Nanobody swaps at the surface of a HigA family antidote protein

The binder covers a patch of short helices and loops on its target, a HigA family addiction module antidote protein from Acidobacteriota. This surface combines exposed acidic side chains with tyrosines and other nonpolar groups. Every structure and binding effect described here is inferred by computation, and none has been observed experimentally.

Target sequence: MLFNPSHPGEVLKDYLGDMTVKEAARRLGVTRSNLSRILNGRAGISAAMSMRLAKAMPYTSPEFWLKMQLNYDLSKAQKSRQPKIKPFPARPHKELASASI

Starting nanobody sequence: QVQLVESGGGSVQAGGSLRLSCAASGVTLSKYIVGWFRQAPGKQREFVAAITKRLSIPYYADSVKGRFTITRDNAKNTMYLQMDSLKPEDTAVYYCNARRTPYDPDNADYWGQGTQVTVSS

In silico complex, binder last:
């Protein structure tokens, strides 16, 4: 698990280099607003977007983008206050058999 | 003026290793997407590996993934390609490249002159 991973949008921005948001959005077939939200960390990369990115940048894969989003989301959740959750108790299966009628 | 100079090519037996270097002058590599392409006789030039600008994220052609490792040393303004588990199919002239966008190889800003890599059976 990555510590303090970059938002996937920062990684995508880096892959785009100097390509403008307007041109990248046009090539990806998405709105400029949609892409801008991803690049600025205000939205995550969806499965649908991961498919578009892999087609546009065939040296990546949908799994590459989705795993990156997963790692980011888990790291962010780990920094949040965690509720106390106990494991579910195990019960012998025999106790259920008494309800047989 | 801008120069990219490759070195470290040579001949090796299949299964061997080589490390290519690309030293840059007149340009700061950390401001570019930098990478390696190769061209075998009678074939089109093909992508091998690249590193993104700010985060230095490497990415690879499927044919070399897991065997080649690209790195960049910004202090030395130099990029490296570690090539392990070499195959005869890896035989080619290897070129380093610096470009501003991931698309349009004809718009790449700079190319090196190439270094020969030969892998024999």
């Amino acid at each position: 698990m990555l510590f303090n991973p970059s938002h996937p949008g920062e990684v995508l921005k880096d892959y785009l280099g100097d390509m403008t948001v307007k041109e990248a959005a046009r090539r990806l077939g998405v709105t400029r607003s949609n892409l801008s939200r991803i690049l600025n960390g205000r939205a995550g990369i969806s499965a649908a977007m991961s498919m578009r990115l892999a087609k546009a940048m065939p040296y990546t894969s949908p799994e590459f983008w989705l795993k990156m989003q997963l790692n980011y989301d888990l790291s962010k959740a780990q920094k949040s206050r965690q509720p106390k959750i106990k494991p579910f108790p195990a019960r012998p299966h025999k106790e259920l058999a008494s309800a047989s009628i | 003026q801008v120069q990219l100079v490759e070195s470290g090519g040579g001949s090796v037996q299949a299964g061997g290793s080589l490390r290519l270097s690309c030293a840059a002058s007149g340009v700061t590599l950390s401001k570019y997407i930098v990478g390696w392409f190769r061209q075998a006789p009678g074939k089109q030039r093909e992508f091998v590996a690249a590193i993104t600008k700010r985060l230095s994220i490497p990415y690879y052609a499927d044919s070399v993934k897991g065997r080649f490792t690209i790195t960049r040393d910004n202090a030395k303004n130099t990029m490296y390609l570690q090539m392990d588990s070499l195959k005869p199919e890896d035989t080619a002239v290897y070129y380093c490249n610096a470009r501003r966008t991931p698309y349009d190889p004809d718009n790449a800003d700079y190319w090196g002159q190439g270094t020969q890599v030969t892998v024999s059976s």

Residues are numbered sequentially along each chain, without an antibody numbering scheme. In the starting model, the nanobody's CDR2 loop lies against target E10, V11, D14, Y15 and D18, CDR3 meets target Y15, L16, D18 and M19, and framework F47 rests on target Y59. All swaps are in the binder. Each design is made from and compared with the parent, the best sequence up to that point.

Design 1 combines S56→R in CDR2 with P102→L in CDR3. S56 only grazes target D14, whereas P102 sits against target Y15 and L16. The pair is predicted to diminish binding and is not kept. No reliable binding geometry emerges. Losing the proline ring could loosen CDR3, but the two swaps cannot be judged separately.

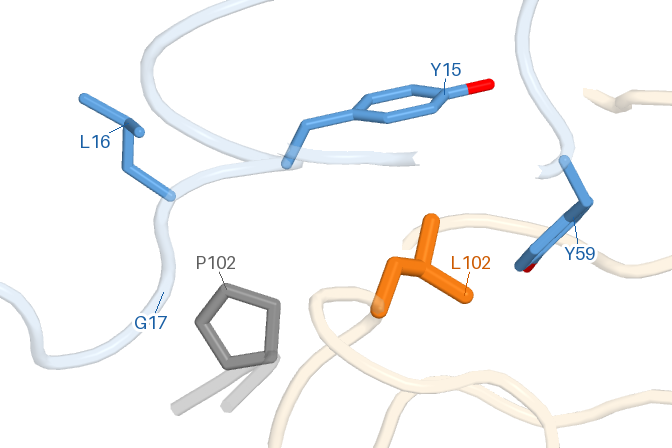
P102→L near target Y15, L16, G17 and Y59, with the old side chain in gray, the new one in orange and target residues in blue. In every panel, a dashed line is a polar contact in that particular model; some don't hold up in repeat predictions, and the text doesn't count them.

Design 2 makes I33→S in CDR1, where isoleucine brushes target Y15 and G17. It underperforms in silico and is set aside. The model cannot place it confidently on the target. A small polar residue may withdraw nonpolar support from the edge of the interface.

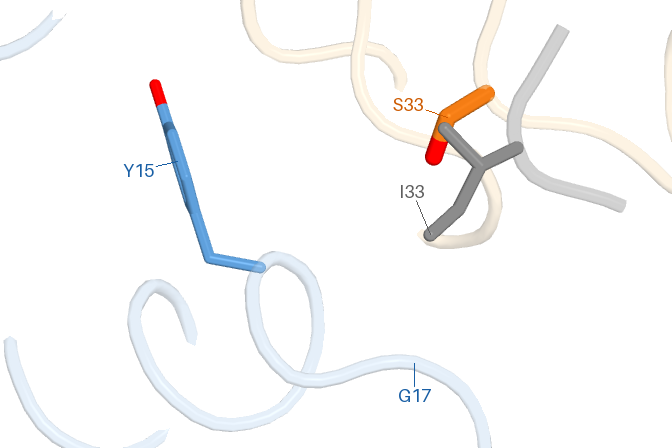
I33→S beside target Y15 and G17.

Design 3 carries K53→R and S56→L, both in CDR2. K53 forms a salt bridge with target D18, and S56 lies at the fringe of target D14. This design is expected to be a stronger binder and becomes the parent. R53 keeps the salt bridge, leans on target G17 and hydrogen-bonds to its backbone, while L56 remains peripheral. Arginine's broad, donor-rich tip is a plausible cause, although the leucine may also contribute.

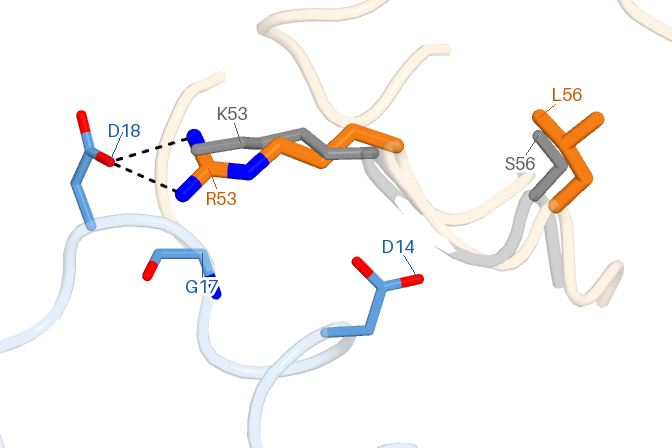
K53→R and S56→L with target D14, G17 and D18.

Design 4 pairs L56→A with P58→T in CDR2. The old residues make only glancing contact, with target D14 and Y15 respectively. Binding is predicted to diminish sharply, so the parent stands. No dependable complex is obtained, and such marginal contacts do not explain the loss. A change in loop shape is one possibility.

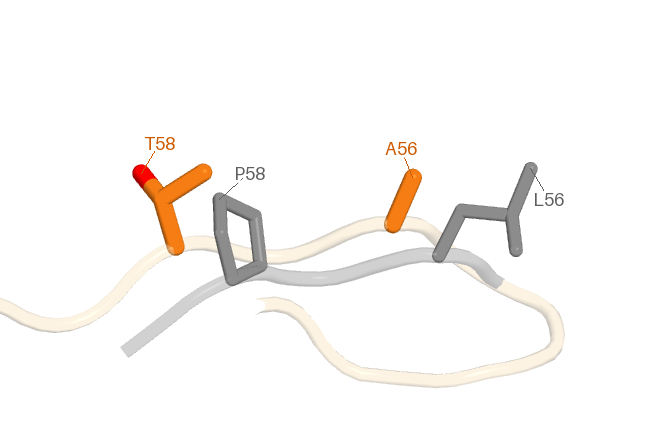
P58→T and L56→A, with no target residue close enough to be drawn.

In design 5, T101→S removes a methyl group from a CDR3 residue that lies against target D18 and M19. A weaker binder is expected, and the swap is dropped. Its placement on the target is uncertain. The methyl may provide useful packing or help restrain the loop.

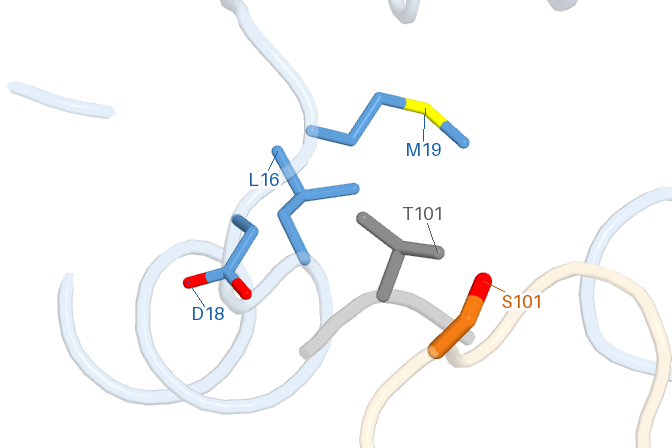
T101→S near target L16, D18 and M19.

Design 6 introduces V34→S at a CDR1 position with no persistent target contact. It performs about as well as the parent in silico and is not adopted. Serine likewise stays off the target, although binder L55 now touches target E10. Position 34 probably matters little to recognition.

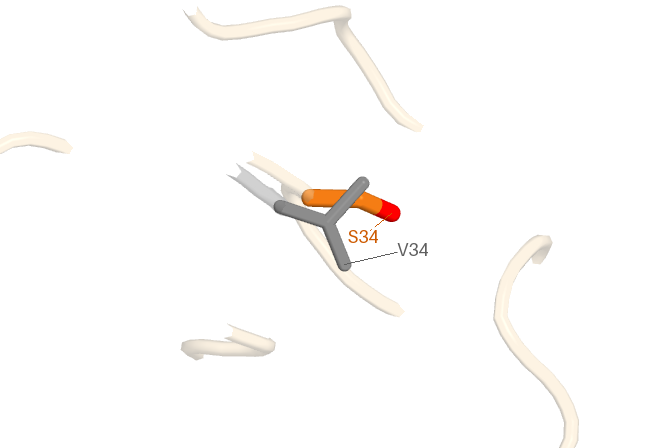
V34→S, with no target residue within drawing range.

Design 7 joins T52→N in CDR2 to T101→Y in CDR3. T52 hydrogen-bonds to target D14 and nestles against D14 and Y15, while T101 meets target D18 and M19. The combination underperforms badly in silico and is discarded. It yields no trustworthy pose. Asparagine could misplace the hydrogen bond, or tyrosine could crowd its neighbors, but neither swap is tested alone.

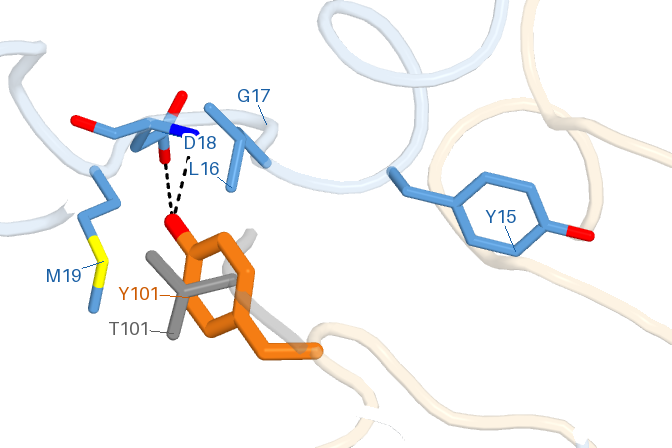
T101→Y among target Y15, L16, G17, D18 and M19.

Design 8 makes R53→S, replacing the arginine that engages target G17 and pairs with target D18. The swap is predicted to diminish binding, and R53 stays. Serine merely skims target D14. Binder I57 also loses contact with target Y15, while L55 gains one with target E10. Serine presumably lacks the reach and charge to serve this acidic loop.

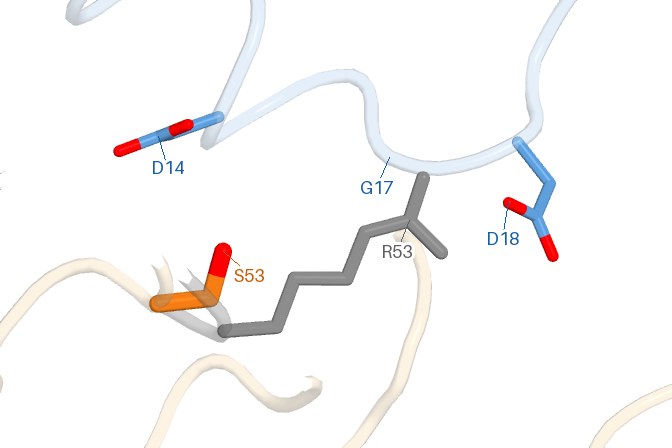
R53→S with target D14, G17 and D18.

Design 9 tests L55→M in CDR2. Leucine rests on target V11 and D14, and a backbone hydrogen bond links it to D14. Predicted binding is essentially unchanged, so leucine remains. Methionine reproduces all these contacts, suggesting that another nonpolar side chain of similar size can do the same job.

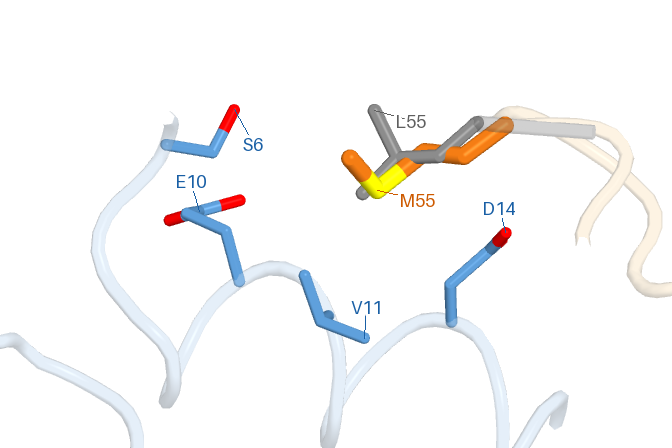
L55→M beside target S6, E10, V11 and D14.

Design 10 makes Y59→W in CDR2, where the binder's tyrosine lies against target Y15 and target Y59. It outperforms the parent in silico by a wide margin and takes its place. W59 keeps both partners and also reaches target T60 and F64. The binder shifts, bringing its I33 onto target Y15 and framework F37 onto target Y59. R53 gains a backbone hydrogen bond with target D14 but loses the one to G17, and T52 no longer packs against target D14 or Y15. The larger indole probably fills this aromatic patch more completely and reseats the interface.

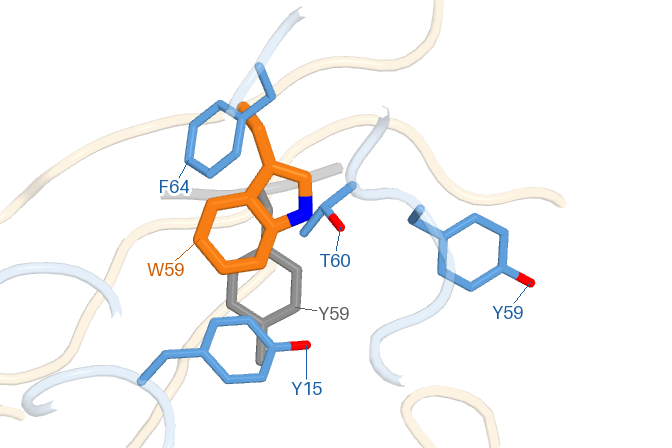
Y59→W among target Y15, Y59, T60 and F64.

Design 11 combines T52→S and I57→R in CDR2. In the new parent, T52 hydrogen-bonds to target D14 and I57 contacts target V11 and F64. It is expected to be a much weaker binder and is not retained. The model finds no convincing arrangement. Placing a charge against two hydrophobic residues is a likely cost, though the serine's share is unknown.

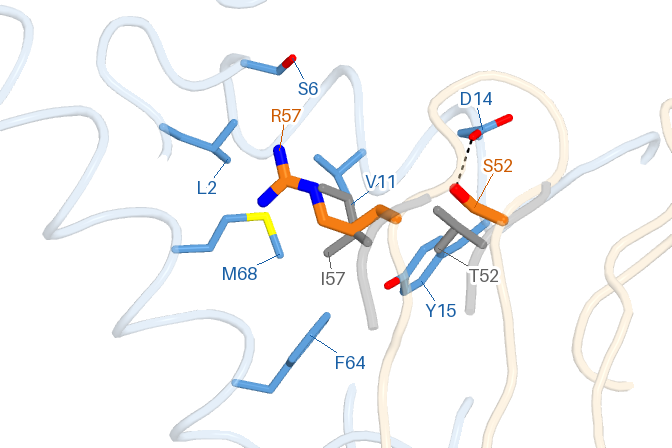
I57→R and T52→S near target V11, D14, Y15, F64 and M68.

Design 12 makes L55→Q. Leucine here covers target E10, V11 and D14 and keeps its backbone hydrogen bond with D14. The design underperforms in silico, leaving the parent in place. Glutamine retains the V11 and D14 contacts and adds a hydrogen bond to target S6, but packing on E10 is lost, as is that of binder R53 on target G17. The new bond apparently does not repay putting a polar amide against valine.

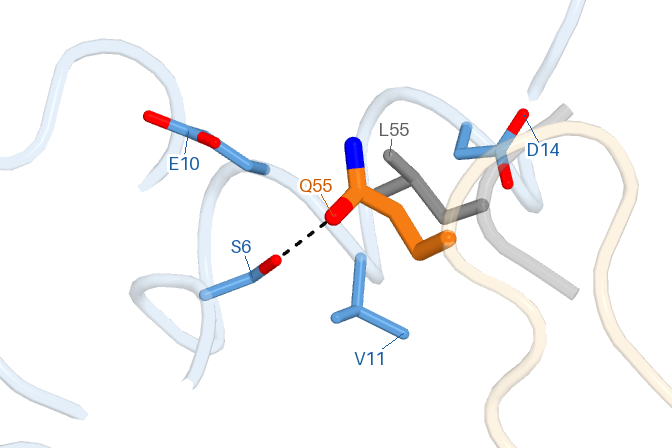
L55→Q with target S6, E10, V11 and D14.

In design 13, I57→L moves the branch point of the side chain touching target V11 and F64. Binding is predicted to diminish greatly, and isoleucine is kept. Leucine still meets V11 but no longer F64. Since the two residues are isomers, shape seems to matter here as well as hydrophobicity.

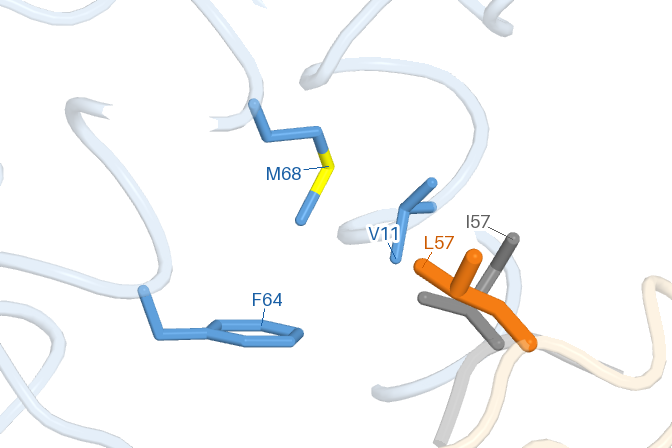
I57→L near target V11, F64 and M68.

Design 14 makes L55→N, again replacing the leucine that spans target E10, V11 and D14. A far weaker binder is expected, and the parent is unchanged. Asparagine holds only the V11 contact, and the backbone hydrogen bond with D14 disappears. Binder R53 gains a salt bridge with target D14 but leaves G17, while R99 loses its hydrogen bond to target Y15 and R100 its salt bridge with target D18. Taken with methionine and glutamine, this suggests that position 55 needs both reach and nonpolar character.

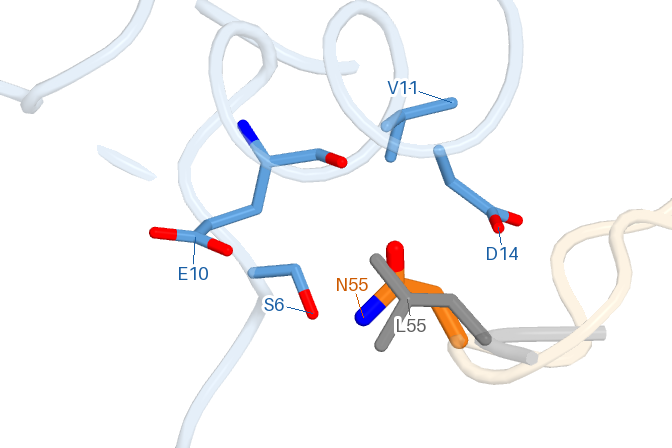
L55→N with target S6, E10, V11 and D14.

Design 15 carries P102→W and P105→M in CDR3. P102 fits against target Y15, L16 and M19, with a backbone hydrogen bond to Y15, and P105 rests on target P58 and Y59. The design underperforms severely in silico and is dropped. W102 touches only target Y15 and Y59, and M105 finds no lasting partner. CDR2 gains some contacts but loses others, including the backbone hydrogen bond between L55 and target D14. The prolines may hold CDR3 in a close-fitting shape, although their individual roles are unresolved.

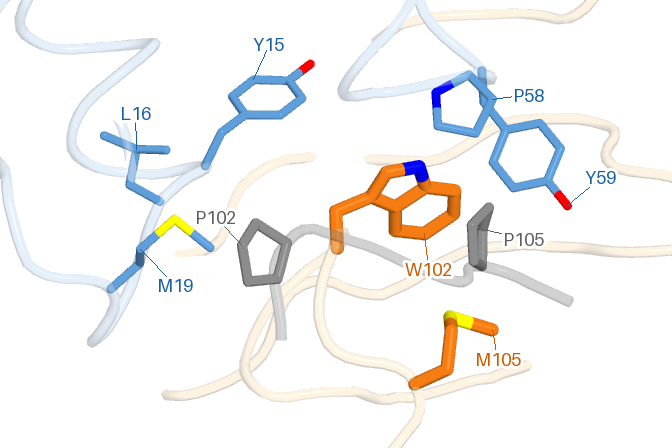
P102→W and P105→M near target Y15, L16, M19, P58 and Y59.

Design 16 makes R100→S in CDR3, where arginine forms a salt bridge with target D18. The swap is predicted to diminish binding substantially and is not carried forward. No well-defined complex results. A short, neutral serine cannot replace the charge pair, which probably anchors this side of the loop.

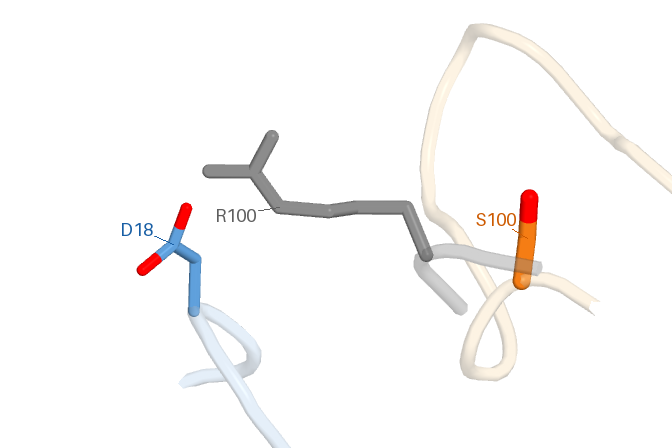
R100→S opposite target D18.

Design 17 makes T101→M. In the current parent, T101 no longer touches the target consistently. The swap is predicted to boost binding, and this design becomes the parent. M101 lies against target D18 and M19. Its long, flexible, nonpolar side chain probably spans a gap that threonine leaves open, consistent with the earlier loss on shortening it to serine.

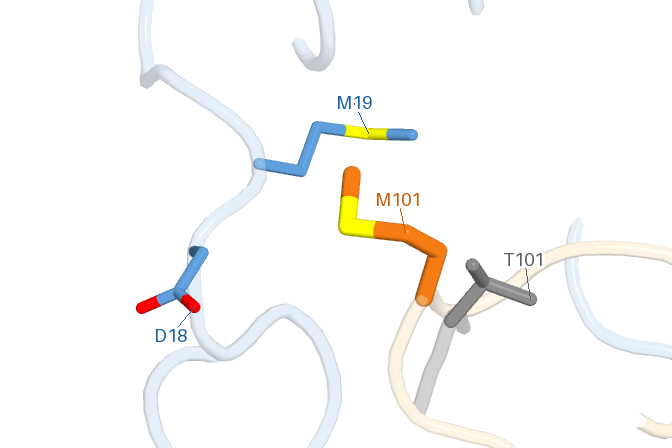
T101→M beside target D18 and M19.

Design 18 pairs W59→Y in CDR2 with Y103→F in CDR3. W59 contacts target Y15, Y59, T60 and F64, and Y103 touches target M19. It is expected to be a markedly weaker binder, so both swaps are discarded. The restored tyrosine misses target T60 and F64, and F103 meets target M57 in place of M19. The binder shifts, with I33 leaving target Y15 and F37 leaving target Y59. This largely reverses the changes of design 10 and points to the loss of tryptophan, although F103 may contribute.

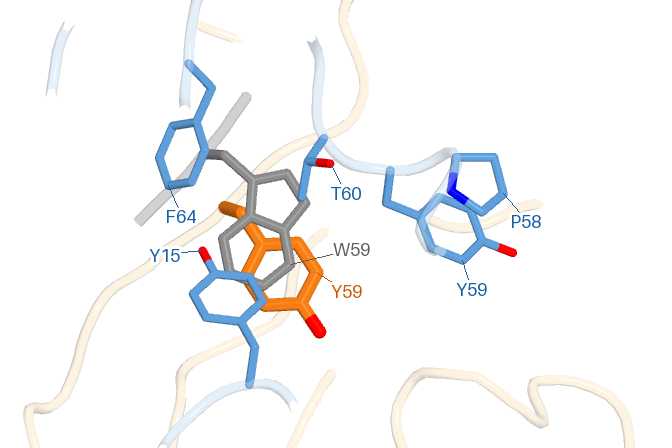
W59→Y among target Y15, P58, Y59, T60 and F64.

Design 19 combines R53→H in CDR2 and P102→F in CDR3. R53 hydrogen-bonds to the backbone of target D14 and Y15 and lies against D14 and G17, while P102 contacts target Y15, L16 and M19. The pair falls far short of the parent in silico and is not kept. Its binding geometry cannot be assigned with confidence. Histidine's shorter reach and phenylalanine's bulk are both possible causes.

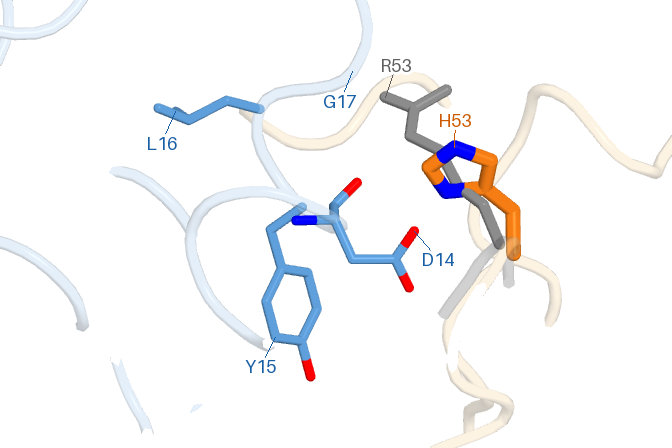
R53→H near target D14, Y15, L16 and G17.

The best sequence overall is design 17, which carries K53→R, S56→L, Y59→W and T101→M. It is expected to be a much stronger binder than the starting nanobody, and its interface is modelled with confidence.

Final nanobody sequence: QVQLVESGGGSVQAGGSLRLSCAASGVTLSKYIVGWFRQAPGKQREFVAAITRRLLIPWYADSVKGRFTITRDNAKNTMYLQMDSLKPEDTAVYYCNARRMPYDPDNADYWGQGTQVTVSS

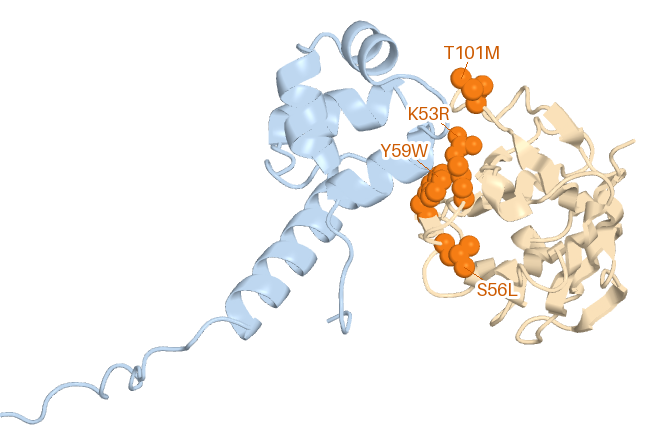
The whole final complex, with the target in pale blue, the binder in pale orange and side chains that differ from the start as orange spheres.

For this target, the predictions favor close nonpolar packing bordered by polar anchors. The patch formed by target Y15, Y59, T60 and F64 prefers a large aromatic group, tryptophan, at binder position 59, with I33, F37 and F47 alongside. Target V11 and F64 suit the specific shape of isoleucine at 57, and the neighboring helix surface suits leucine or methionine at 55. Methionine at 101 supplies the reach to cover target D18 and M19.

On the polar side, the predictions favor arginine at binder position 100 to pair with target D18, and arginine at 53 to engage the target backbone around D14 and Y15. Binder T52, P102 and P105 are prudent to retain, although they were changed only in pairs of swaps. The changes to avoid, on these predictions, are serine in place of either arginine or at 33 or 101, polar amides at 55, and even the conservative move to leucine at 57.